Our starting design is a nanobody that rests all three of its CDR loops against a largely helical surface of ClpS, the Clp protease adapter protein, here from Paracoccaceae.

The target sequence is MSEKVVLLPKTATRSAPARPALHRVLLVNDDFTPRDFVVTVLGAVFRMGPERARGVMLTAHRRGCCVVAVFTREVAETKAGQATAMGTRAGYPLRFTTEPEC

The nanobody starts as DVQLVESGGGSVQAGGSLRLSCAASGKILNIFAMGWFRQAPGKEREGVAAGIRYSSPTYYADSVKGRFTVSLDNAENTVYLQMNSLKPEDTALYYCAAELVGFPGEWEAEDVDYWGQGTQVTVSS

A model of the two together, with the target as the first chain:
Amino acid sequence: MSEKVVLLPKTATRSAPARPALHRVLLVNDDFTPRDFVVTVLGAVFRMGPERARGVMLTAHRRGCCVVAVFTREVAETKAGQATAMGTRAGYPLRFTTEPEC
Amino acid sequence: DVQLVESGGGSVQAGGSLRLSCAASGKILNIFAMGWFRQAPGKEREGVAAGIRYSSPTYYADSVKGRFTVSLDNAENTVYLQMNSLKPEDTALYYCAAELVGFPGEWEAEDVDYWGQGTQVTVSS
Repeated sequence: MSEKVVLLPKTATRSAPARPALHRVLLVNDDFTPRDFVVTVLGAVFRMGPERARGVMLTAHRRGCCVVAVFTREVAETKAGQATAMGTRAGYPLRFTTEPEC
Repeated sequence: DVQLVESGGGSVQAGGSLRLSCAASGKILNIFAMGWFRQAPGKEREGVAAGIRYSSPTYYADSVKGRFTVSLDNAENTVYLQMNSLKPEDTALYYCAAELVGFPGEWEAEDVDYWGQGTQVTVSS
């Protein structure tokens, strides 16, 4: 999608000048994936430092999920898929999802 | 900006054992997996064994299952390969490898981000 124009709430049809369609990536809490593994994934995929990663994990624990990052749709889906696949390959139920940024 | 340094290679008679080690240094915090590849003369490089950091699953090539054991020391960022019951067919240059971002495949050279220089293992009849 277009990266031009002002980042404001959309008020137009598909043909309007578009803000980038932004999507948030969410870490979904689970009680089984080890902390050090989650920190590794957050650093590798999202370039997140360990201190911030701990904050994200605490929020996900308290609220069920936590926003990790915001990207265009295609990038968000790719990174969420990569991070989730890393958990699957390691035998953990680690899950990252995407949703539109409201 | 990761450096991988292998050690432990050498010559041994068939049936013998060797232990390889590989220490990672540099920007190591985000290494997802570490392990080993090998390349025999006239053959393509093949995956041998790998482990995932902070996790139990391991990868082994069918030809080495039951004879080789990979292990990771997460505190020292070091991967080991214990090679038992060595055969002349195991003769190869063994490379340490590190993968930063995991892909759906298991342990494929195309997904490796950092390579060591290799250590020679020679198994004589």

Residues are numbered sequentially along each chain, with no antibody numbering scheme. The structures are all models, so every effect on binding is a prediction rather than a measurement.

From CDR1, N30 lies against target G43 and A44, and F32 against target F37, M86 and R89. CDR2 covers the target's D36, F37 and the stretch from R89 to Y92. In CDR3, E99 forms a salt bridge with target R89, while G105 and E106 make backbone hydrogen bonds to it. Each trial edits the best design so far, which we call the parent sequence.

We begin with L29F/P57R. Binder L29 only grazes target T40, and P57 rests on target A90. Predicted affinity is much higher, and both edits enter the parent sequence. F29 now reaches target P50, R57 spans target A90 and G91, and binder S55 also settles against A90. Longer side chains plausibly cover more surface at both ends of the site, though we cannot divide the credit.

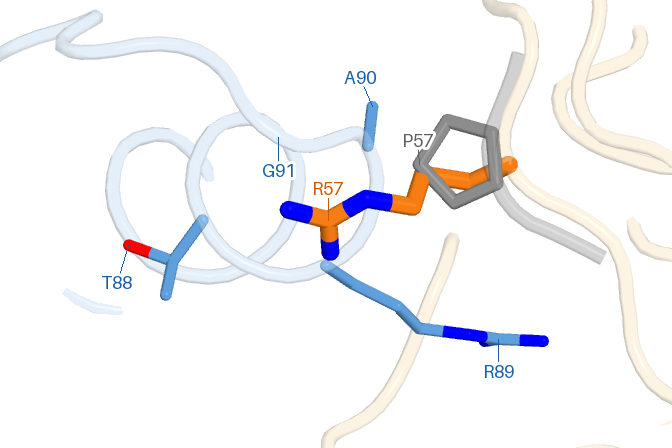
P57R beside target T88, R89, A90 and G91, with the old side chain gray, the new one orange and the target blue. Throughout, dashed lines are the polar contacts of just the one model drawn; the text follows the consensus of the predictions, so the two can differ.

Next comes F32W, at the ring that sits against target F37, M86 and R89. Predicted affinity is far lower, and the complex has no reliable pose. The space probably fits a phenyl ring but not the bulkier indole.

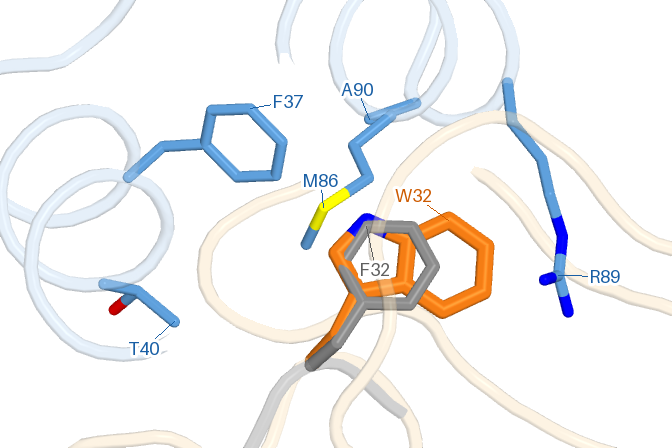
F32W laid onto the parent's pose, near target F37, M86 and R89.

Now take S55I/L100A. Binder S55 hydrogen-bonds to the backbone of target A90 and lies against A90 and Y92, while L100 brushes target A44 and M86. The pair gives much lower predicted affinity and no trustworthy placement. Isoleucine cannot replace serine's hydroxyl, a likely cost, but the shortening at position 100 may also matter.

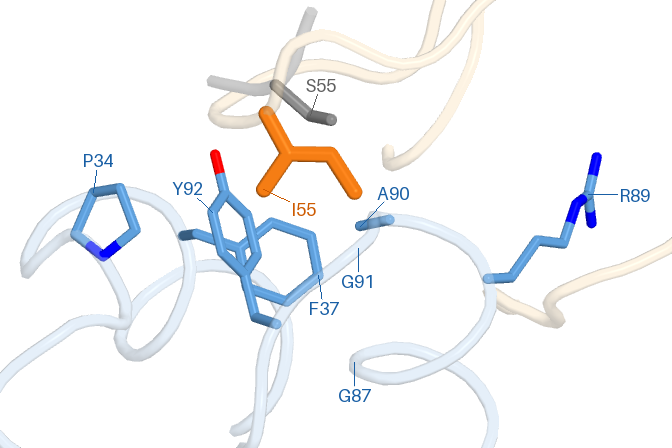
S55I overlaid on the parent's pose, near target A90, G91 and Y92.

In F29I/Y54W, we change the ring on target P50 along with Y54, which lies against target D36 and F37 and makes a backbone hydrogen bond to target Y92. Predicted affinity ends up far lower. I29 loses P50 and just skims target T40. W54 keeps the tyrosine's contacts and adds a hydrogen bond to T40, so an extra bond is no guarantee of improvement. The lost packing on P50 may contribute, as may the larger ring at 54.

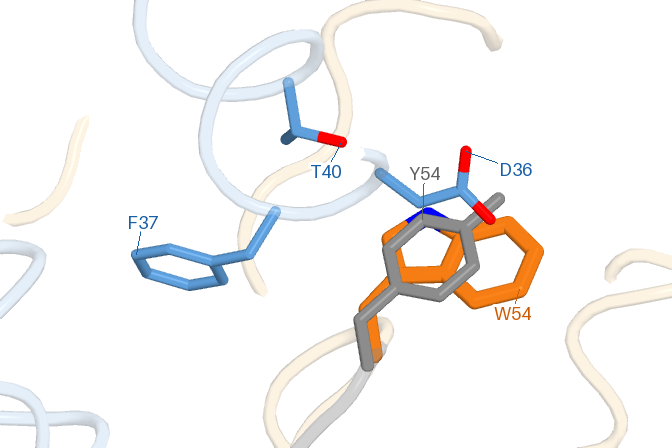
Y54W with target D36, F37 and T40.

What about I52W, where the isoleucine nestles against target R89 and A90? Here predicted affinity is much lower, with the nanobody's position left uncertain. A broad, rigid ring may crowd a spot that suits a compact aliphatic group.

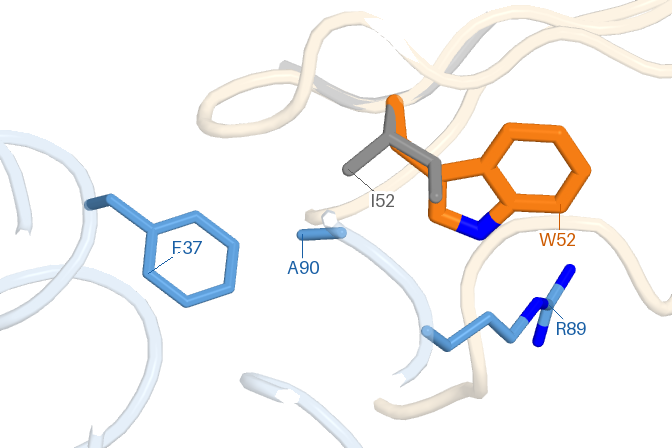
I52W superimposed on the parent's pose, by target F37, R89 and A90.

Y54S/S55V changes neighbors in CDR2: the ring on target D36 and F37, and the hydroxyl bonded to target A90. The result is far lower predicted affinity, and no dependable pose emerges. Aromatic packing and a side-chain hydrogen bond are removed together, and either loss could be responsible.

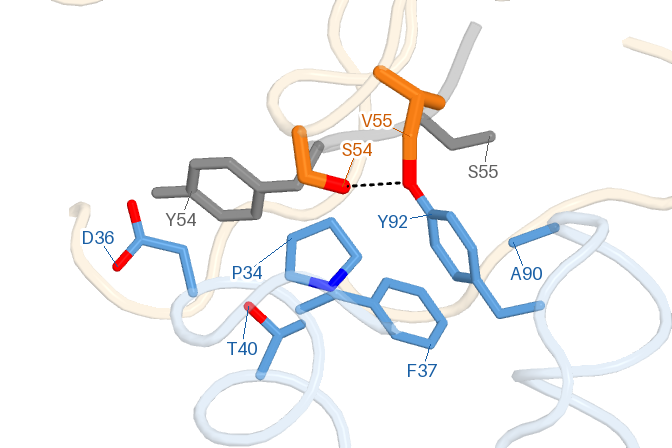
Y54S/S55V among target D36, F37, A90 and Y92.

Y54D alters only that tyrosine on target D36 and F37. Predicted affinity is again much lower, and the model cannot place the binder with confidence. Losing the ring is the likely cause, perhaps worsened by putting a negative charge near D36.

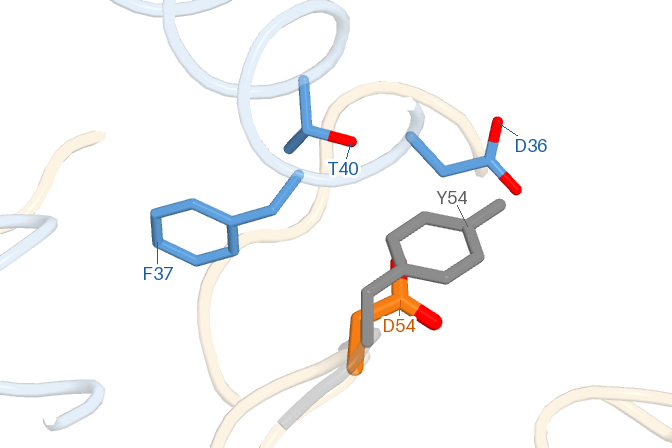
Y54D alongside target D36, F37 and T40.

We turn to L100V, in CDR3, where leucine makes only glancing contact with target A44 and M86. Predicted affinity is higher, and V100 joins the parent sequence. The valine packs properly against A44, and binder F29 gains contact with target G43. A shorter, branched side chain seems to sit more snugly against this helix.

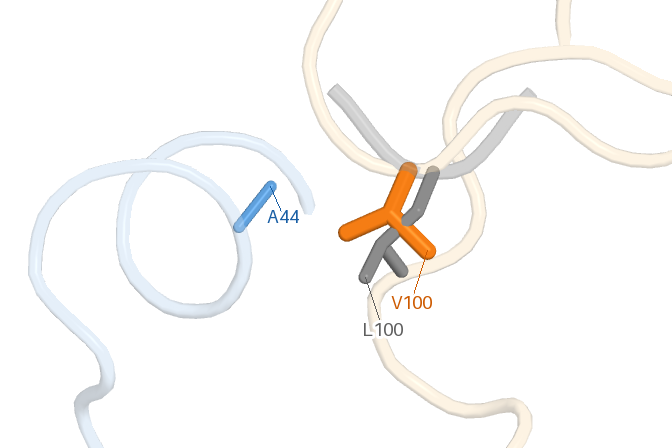
L100V next to target A44.

Then we have N30V/F103G. Binder N30 lies on target G43 and A44, and F103 makes a backbone hydrogen bond to target R89. This pair has higher predicted affinity, and we carry both edits forward. V30 keeps the same partners, G103 only grazes R89, and binder V101 loses its packing on A44. The contacts alone do not explain the gain. Valine may suit that small nonpolar patch better than an amide, but neither edit is tried separately.

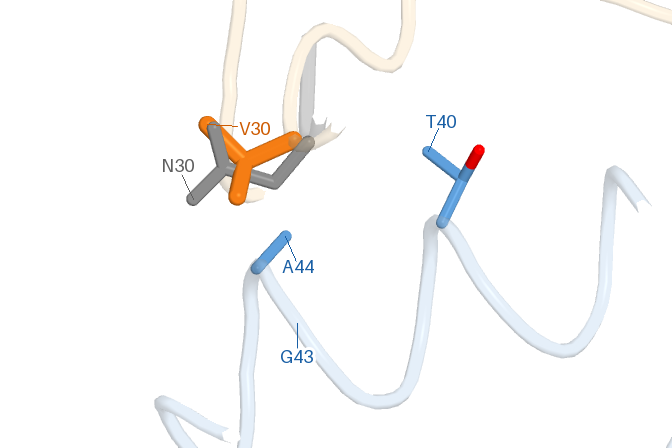
N30V with target T40, G43 and A44.

I52Y revisits the isoleucine against target R89 and A90. The predicted affinity is far lower, with no convincing pose. Tyrosine behaves as tryptophan does, which strengthens the inference that large aromatics do not fit here.

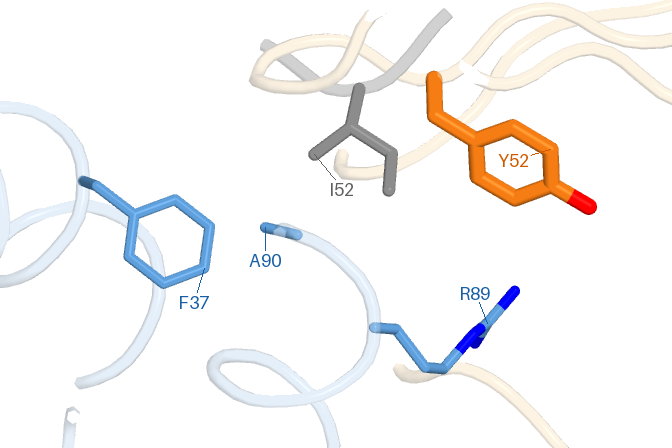
I52Y beside target F37, R89 and A90.

S55W/E106K replaces the serine bonded to target A90 and the glutamate with a backbone hydrogen bond to target R89. We get much lower predicted affinity and an unresolved binding mode. Tryptophan removes the hydroxyl and adds bulk, while lysine brings positive charge near an arginine; either could be to blame.

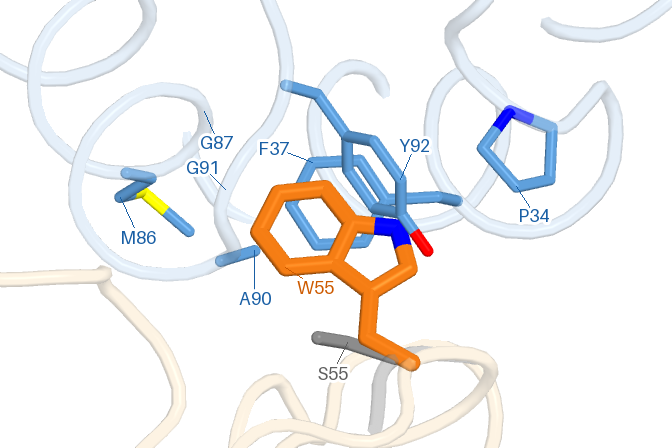
S55W laid onto the parent's pose, near target F37, A90, G91 and Y92.

Consider F32L/G103Q. Binder F32 contacts target F37, M86 and R89, and G103 lightly touches R89. Predicted affinity comes out far lower. The pose shifts, and L32 holds F37 and M86 but loses R89. Q103 gains a backbone hydrogen bond to that arginine as binder G105 loses its own. The phenyl ring may help hold R89 in place, although the glutamine could also drive the shift.

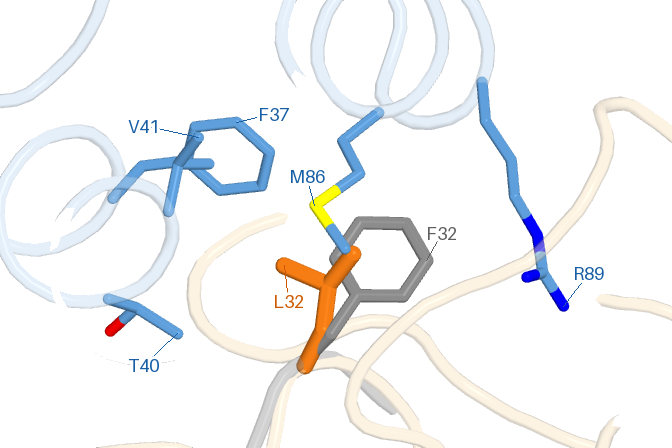
F32L among target F37, T40, V41, M86 and R89.

With S55V/G102D, we edit the serine on target A90 and Y92, and a glycine that skims target M86 and R89. Predicted affinity is much lower, and no pose is well supported. Every replacement of S55 so far removes its hydroxyl, but always alongside another edit. Here, aspartate might also strain a loop that relies on glycine's flexibility.

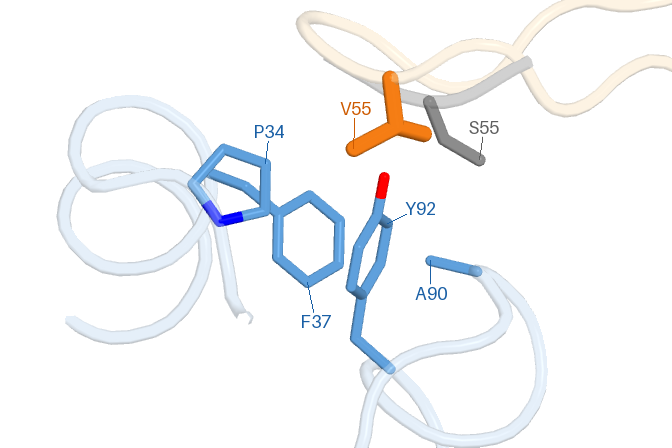
S55V with target P34, F37, A90 and Y92.

R53E/Y54Q changes an arginine that brushes target F37 and T40, plus the tyrosine on target D36 and F37. For this pair, predicted affinity is far lower and the placement is unreliable. Glutamine lacks the ring's flat packing surface, and the charge reversal at 53 may add repulsion from D36.

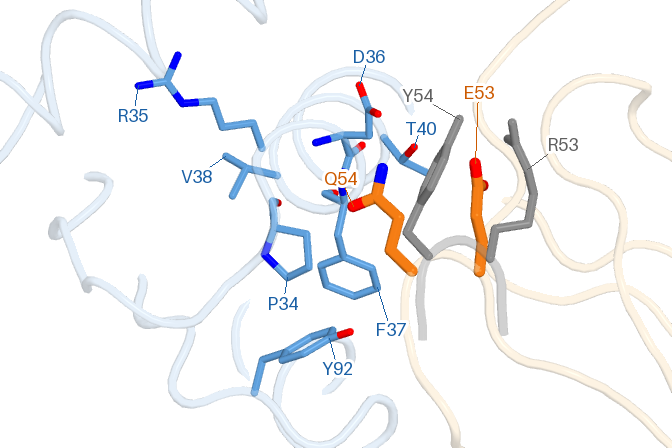
Y54Q/R53E overlaid on the parent's pose, near target D36, F37, T40 and Y92.

Now F29I/R57Q. In the current parent sequence, F29 lies against target G43, G49 and P50, with a backbone hydrogen bond to target T40. R57 covers target A90 and G91 and hydrogen-bonds to the backbone of target R89. Predicted affinity is lower. I29 retains T40 and P50 but gives up the glycines, and Q57 keeps only A90. Both smaller side chains cover less of the target, which probably accounts for the decline.

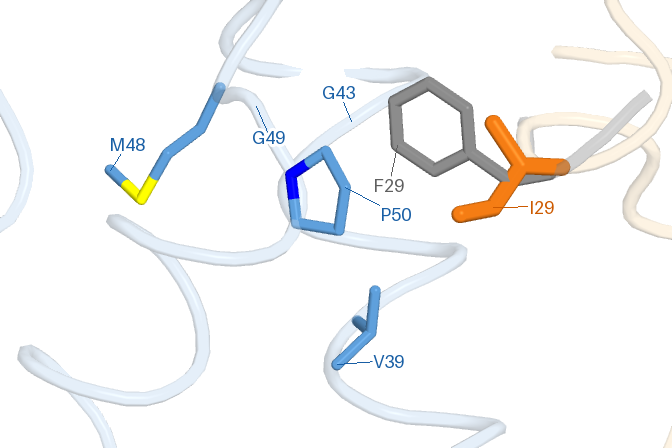
F29I by target V39, G43, M48, G49 and P50.

Y54T/E99D alters the ring on target D36 and F37 and the salt bridge to target R89. The predicted affinity is much lower, without a credible pose. Threonine cannot supply aromatic packing, and aspartate keeps the charge but may be too short to reach the arginine.

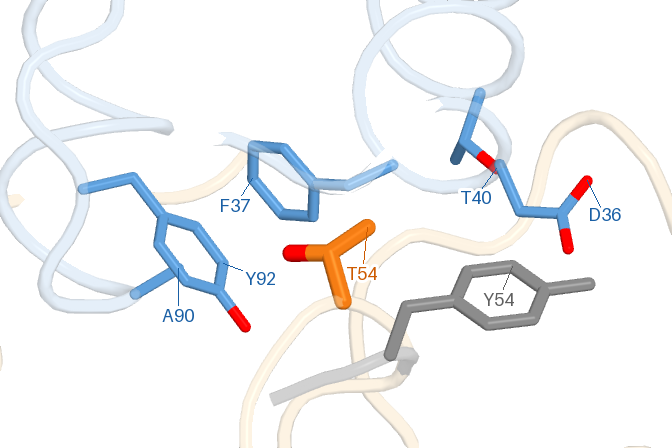
Y54T superimposed on the parent's pose, near target D36, F37, T40, A90 and Y92.

The best design overall is therefore L29F/N30V/P57R/L100V/F103G. Its predicted affinity is far higher than that of the start, and its interface is modeled with confidence.

Its sequence is DVQLVESGGGSVQAGGSLRLSCAASGKIFVIFAMGWFRQAPGKEREGVAAGIRYSSRTYYADSVKGRFTVSLDNAENTVYLQMNSLKPEDTALYYCAAEVVGGPGEWEAEDVDYWGQGTQVTVSS

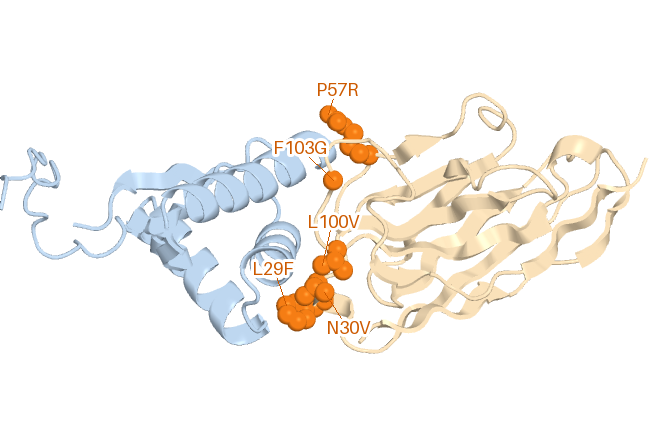
The final complex, with the target pale blue, the binder pale orange and side chains that differ from the start as orange spheres.

So what does this target want? The predictions favor a binder that surrounds target R89 and covers the neighboring F37 and A90. That means phenylalanine at binder position 32, a compact aliphatic residue at 52 and tyrosine at 54. They also favor a small hydrogen-bonding serine at 55, glutamate at 99, and a CDR3 that keeps the backbone bonds from G105 and E106 to R89, though the evidence for these comes from paired edits and modeled contacts.

Around that core, the models prefer phenylalanine at 29 reaching target P50, arginine at 57 along target R89 to G91, and valines at 30 and 100 against target A44, with glycine at 103. Of these, only V100 is tested alone. The predictions argue against tryptophan at 32, large aromatics at 52, small or polar replacements for the ring at 54, and hydrophobic replacements at 55.